Side-chain substitutions in a nanobody against 7,8-dihydroneopterin aldolase

The target was 7,8-dihydroneopterin aldolase from Actinomycetota: MQAMPDRVRLTGMRFSATHGVYDFERAQPQTFVVDVTCELLSRPDSDELATTLDYAELARVIAADVTGEPVNLIESLAERIARTCLRHPLVGAVEVTVHKPNAVMPVELTDITVTITRSRPA

The starting nanobody, numbered sequentially like the target, was: QVQLVESGGGSAQPGGSLRLSCAVSGSITDEAYLGWFRQAPGKQRELVARISRANGSTNYADSVKGRFTISRDNGWNTVYLQSNSLKPEDSAVYYCNVLLLDFRRRKDYLYWGQGTQVTVSS

Predicted starting complex, target first:
């Protein structure tokens, strides 16, 4: 029997930011949506004593990442967010999805996403 | 080169209407976006409305949805902003804008008119 880690998920966090490769994207904020799923490190008795992962603080540091210095690629934004989440001592792995639903594209589409998964170094 | 000339600005009472026009000259590709921005004193220039030449999709600022309508003539020689139910907070200089995108080279070109003042009495 394998123990599955506990997970915390923050879904649909919306931000206004200027990420992108085009000059107009740096001048015109657009919506980005972030989903994160954090896998918590297992501890035999931690849930009984849990101060669980502080969800409000996690959301705040993610907001700072998204509204901070612009990046060219949403892959880079996802990487930034993953690194920030993994700095929390309870987080062993994270899955980050970044949405760019209002990107200017040559065809009409509903959404553009990038999903990455990262773990603490071995 | 693209040249843009706005007209139709002026004064209005609250609840009134104005129709802004933007005469567009020069080469406009199918990958162009035409729109209106506004800037109130001490504030950053903000998007009001935009229309895609490629597919006709429109985008509006939340503050104007349901009150303002962007449109154009058949030849894309004139872009209009029908501004209804005007409020004092709509007072600003309104700028016509064209965004030309070159998706293959990942380049963008922004063109601006000189602006037209809209003043709604308080």
């Amino acid at each position: 029997m394998q123990a599955m880690p506990d997970r915390v998920r923050l879904t649909g966090m919306r931000f206004s930011a200027t990420h992108g490769v085009y000059d107009f994207e740096r001048a015109q904020p657009q919506t980005f949506v972030v989903d994160v799923t954090c896998e918590l490190l297992s501890r035999p008795d931690s849930d009984e004593l849990a101060t669980t992962l502080d969800y409000a603080e996690l959301a705040r540091v993610i907001a700072a990442d998204v509204t901070g210095e612009p990046v060219n690629l949403i892959e880079s934004l996802a990487e930034r967010i993953a690194r920030t989440c993994l700095r929390h001592p309870l987080v062993g792995a994270v899955e980050v999805t970044v949405h760019k639903p209002n990107a200017v594209m040559p065809v009409e589409l509903t959404d553009i996403t990038v999903t990455i998964t990262r773990s603490r170094p071995a | 080169q693209v040249q843009l000339v706005e007209s139709g600005g002026g004064s209005a009472q609250p609840g009134g209407s104005l129709r802004l026009s933007c005469a567009v000259s020069g080469s406009i590709t199918d990958e162009a976006y035409l729109g209106w921005f506004r800037q109130a004193p001490g504030k950053q220039r903000e998007l009001v409305a935009r229309i895609s030449r490629a597919n006709g999709s429109t985008n509006y600022a939340d503050s104007v949805k349901g009150r303002f309508t962007i449109s154009r003539d058949n030849g894309w020689n004139t872009v209009y902003l029908q501004s209804n139910s005007l409020k004092p907070e709509d007072s600003a200089v309104y700028y016509c804008n064209v965004l030309l995108l070159d998706f293959r080279r990942r380049k963008d070109y922004l063109y601006w008119g000189q602006g037209t003042q809209v003043t709604v009495s308080s």

All structures and binding effects described here were predicted by computer rather than measured.

The first mutant, R50K with D108F, was expected to bind less avidly than the starting design. Binder R50 had hydrogen-bonded to target Q28, while binder D108 had lain against target Y22, D23 and F24, bonding to the backbone of the latter two. The mutant could not be placed reliably, leaving the responsible substitution uncertain.

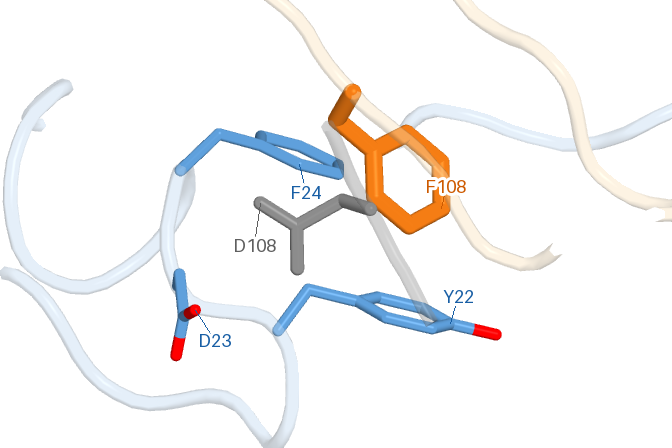
D108F beside target Y22, D23 and F24, with the old side chain gray, the new one orange and target residues blue. These views use one predicted model apiece and draw its polar contacts as dashes; only those that persist from model to model count as bonds in the text.

For S57T with D108G, predicted affinity stayed about level. Binder S57 had only grazed target E108. Glycine removed the hydrogen-bonding carboxylate of D108 but also its like charge near target D23, effects that may have cancelled, although the mutant's position was uncertain.

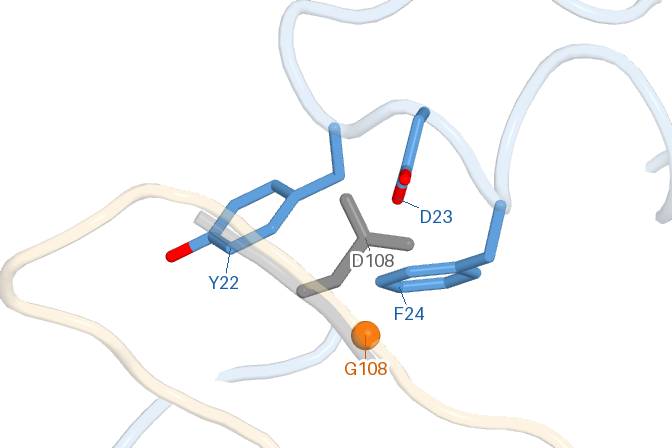
D108G with target Y22, D23 and F24.

With S57G and F103Y, computed binding was essentially unaffected. Binder F103, in CDR3, had rested on target V104, M105 and P106. No dependable model showed where the added hydroxyl went, and the starting design was retained.

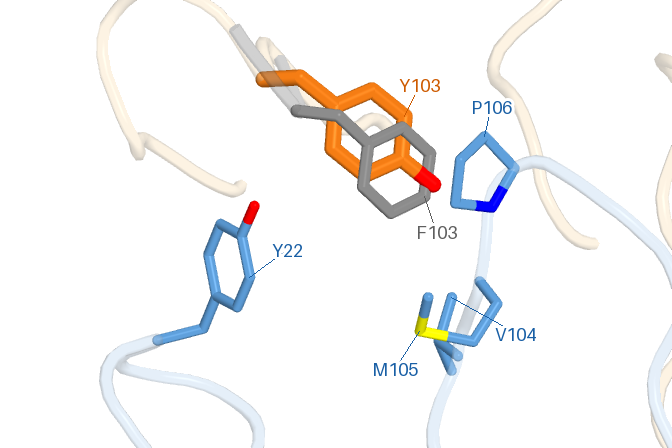
F103Y with target Y22, V104, M105 and P106.

Were R50K and D108E adopted, the target was predicted to be held more weakly. Both weakened mutants shared R50K, suggesting that lysine replaced arginine's hydrogen bonding poorly. However, neither isolated that substitution or gave a trustworthy structure.

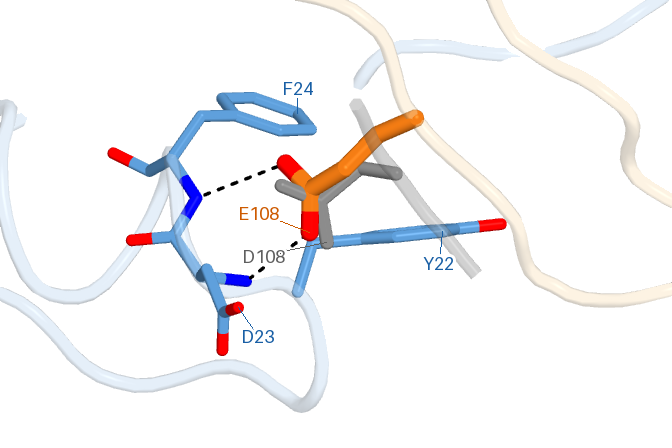
D108E with target Y22, D23 and F24.

The mutant Y33F with R106Y outperformed the starting design in predicted binding and became the best design so far. Binder F33, in CDR1, kept the contact with target V104 without a hydroxyl. Binder R106 had merely brushed target Y22, whereas Y106 lay against both V21 and Y22, plausibly burying more nonpolar surface.

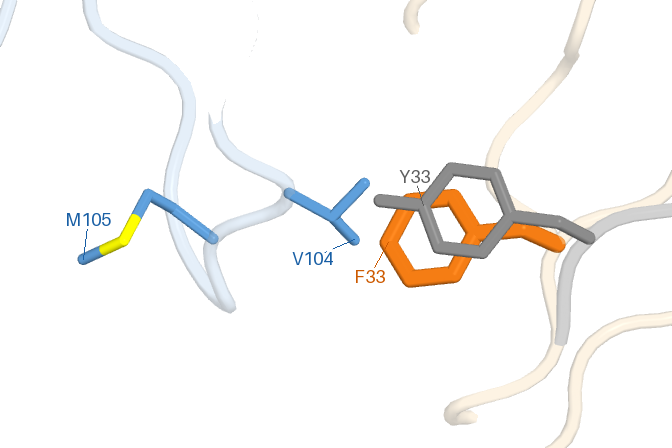
Y33F with target V104 and M105.

With F103L and D108G, the binder was modelled to grip better still, and both were kept. Binder L103 met target Y22 rather than V104 to P106, and G108 bonded through its backbone to target D23 without bringing a like charge. Elsewhere, binder Q44 gained a hydrogen bond to target S16, and binder L47 and R50 engaged target N102. Since D108G had earlier appeared in a neutral pair, the gain may have needed L103 or the improved background.

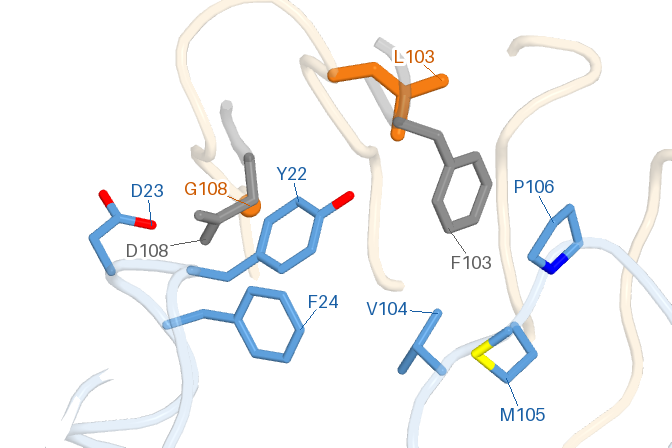
D108G and F103L with target Y22, D23, F24, V104, M105 and P106.

The mutant N97L with L99V was expected to bind far less avidly than the best design so far. Binder N97 had only skimmed target Q28, but L99 had contacted both target F24 and V104. The shorter valine may have failed to span them, though no reliable structure emerged.

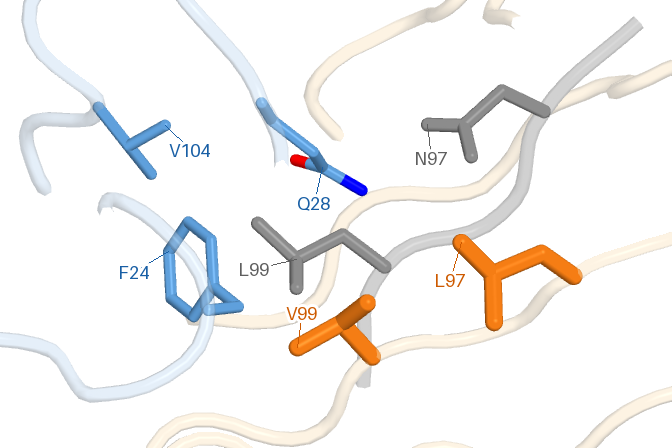
L99V and N97L with target F24, Q28 and V104.

For N97H with Y106L, computed affinity stayed roughly level, and neither was kept. Binder H97 remained marginal to target Q28. Binder L106 lost target V21 but preserved the Y22 contact and a backbone-to-backbone hydrogen bond with D23, so an aromatic ring seemed dispensable here.

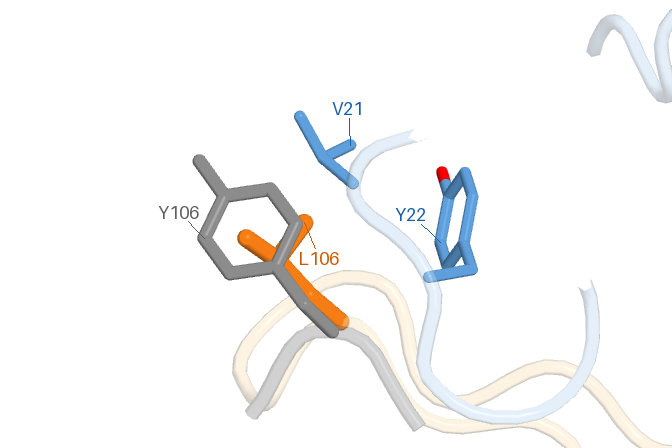
Y106L with target V21 and Y22.

With S52N and L101V, predicted binding improved, and this mutant became the best design so far. Binder S52, in CDR2, had made no lasting contact, whereas N52 hydrogen-bonded to the backbone of target P106. Binder L101 had pressed on target Y22 and F24, but V101 scarcely reached Y22. The new bond, with another from the backbone of binder R45 to target Q28, may have outweighed the lost packing.

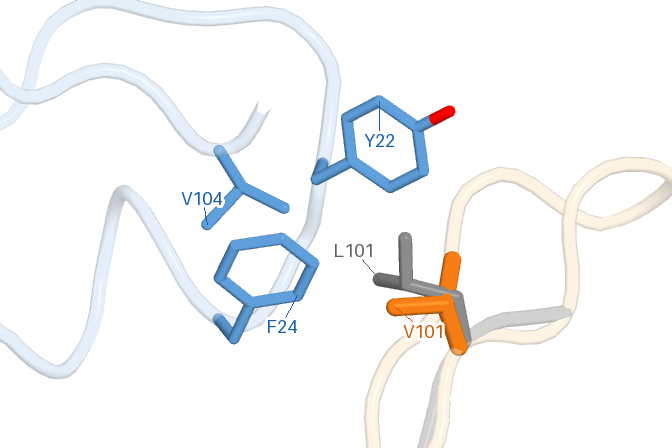
L101V with target Y22, F24 and V104.

Were T58N and L99D adopted, the target was predicted to be held far more weakly. Binder T58 had been peripheral, near target E108. The mutant could not be positioned with confidence, but burying an aspartate between nonpolar target F24 and V104 would probably have been costly.

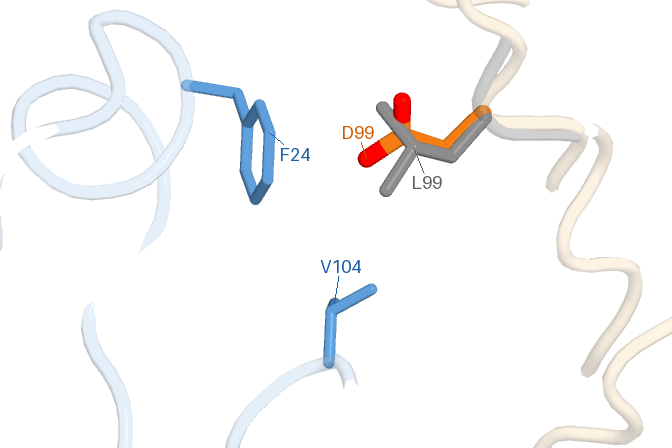
L99D laid onto the earlier design's pose, with target F24 and V104.

The mutant F33L with Y106I greatly underperformed the best design so far in computed binding, and its placement was uncertain. Binder F33 had covered target V104 and M105, which leucine might have done less fully. Although leucine had been tolerated at binder position 106, the β-branched isoleucine might have disturbed the backbone bond to target D23.

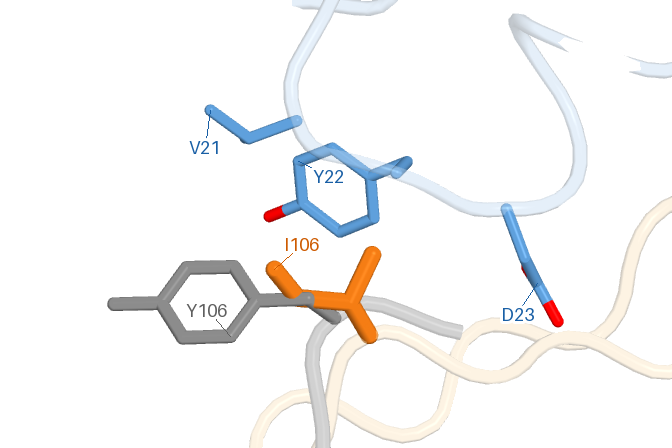
Y106I laid onto the earlier design's pose, with target V21, Y22 and D23.

With L99I and Y106F, the binder was modelled to grip worse. Binder F106 reproduced the tyrosine's contacts, whereas I99 kept target F24 but lost V104. Binder Q44 and R45 also lost contacts with target P29 and Q28, although others formed elsewhere. The pattern suggested that leucine's shape mattered at position 99, beyond its hydrophobicity.

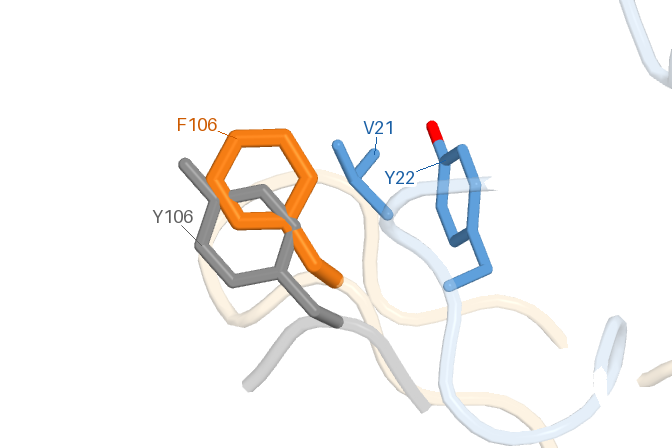
Y106F with target V21 and Y22.

The mutant V101A with L110S was expected to bind more avidly than the best design so far, and replaced it. Binder V101 had grazed target Y22 and L110 had rested on target F24, yet neither replacement made steady contact. Instead, binder L103 gained contact with F24, perhaps because its smaller neighbors left it room.

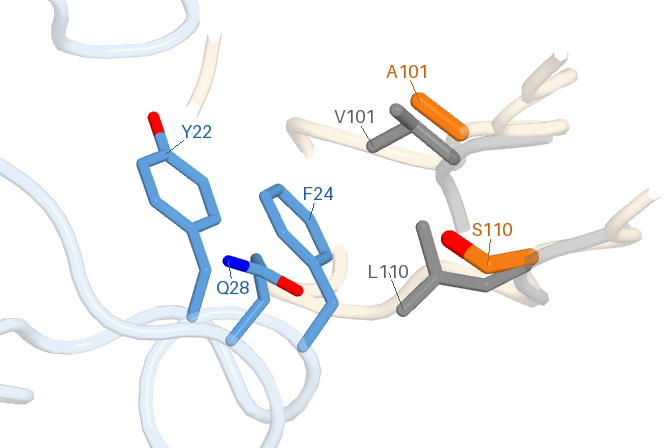
L110S and V101A with target Y22, F24 and Q28.

For L103P with Y106L, predicted affinity fell sharply, and no credible arrangement emerged. Binder L103 had by then contacted target Y22, F24 and P106. Because Y106L had been tolerated in an earlier pair, proline was the likelier cause, shortening the side chain and constraining CDR3.

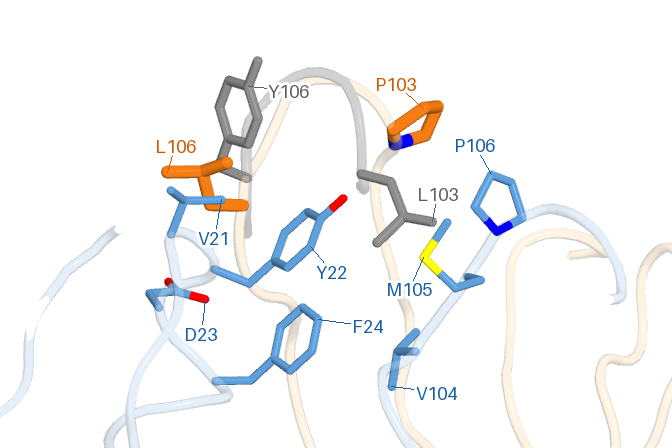
Y106L and L103P laid onto the earlier design's pose, with target V21 to F24 and V104 to P106.

With K107D and G108T, computed binding suffered greatly. Binder K107 had lain against target D23, and G108 had bonded to it through the backbone. The mutant's structure was uncertain, but aspartate probably repelled D23, and threonine may have crowded the loop.

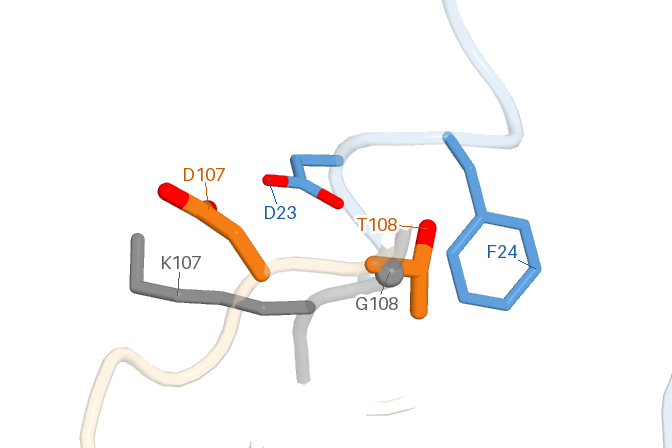
K107D and G108T laid onto the earlier design's pose, with target D23 and F24.

The best design overall carried Y33F, S52N, L101A, F103L, R106Y, D108G and L110S. It had a confidently modelled interface and was predicted to bind far better than the start: QVQLVESGGGSAQPGGSLRLSCAVSGSITDEAFLGWFRQAPGKQRELVARINRANGSTNYADSVKGRFTISRDNGWNTVYLQSNSLKPEDSAVYYCNVLLADLRRYKGYSYWGQGTQVTVSS

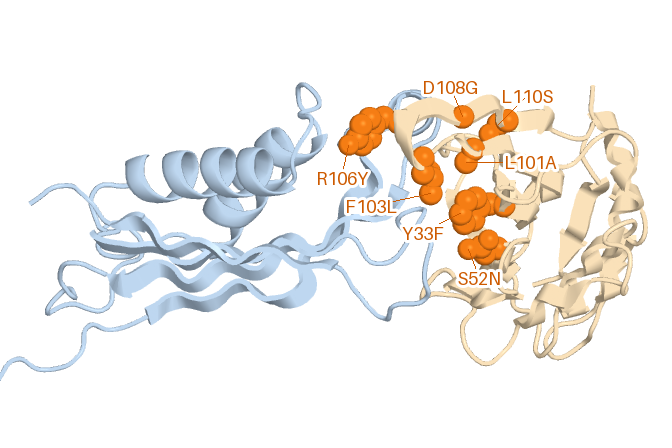
The final complex, target pale blue and binder pale orange, with side chains that differ from the start as orange spheres.

The predictions favored nonpolar coverage of two target loop regions, V21 to F24 and V104 to P106. Binder L99 and L103 bridged them, F33 covered target V104 and M105, and Y106 covered target V21 and Y22. Target D23 was best met by binder K107 and backbone hydrogen bonds from positions 106 and 108, with glycine at 108. Small residues suited binder positions 101 and 110.

Polar binder residues completed the interface: Q44 bonded to target S16, R45 to Q28, and R50, N59 and the Y60 backbone to N102. In the final model, binder N55 rather than N52 bonded to the backbone of target P106. The predictions disfavored mutants that replaced L99 or F33, or introduced lysine at 50, proline at 103 or aspartate at 107. Because substitutions always came in pairs, each individual preference remained an inference.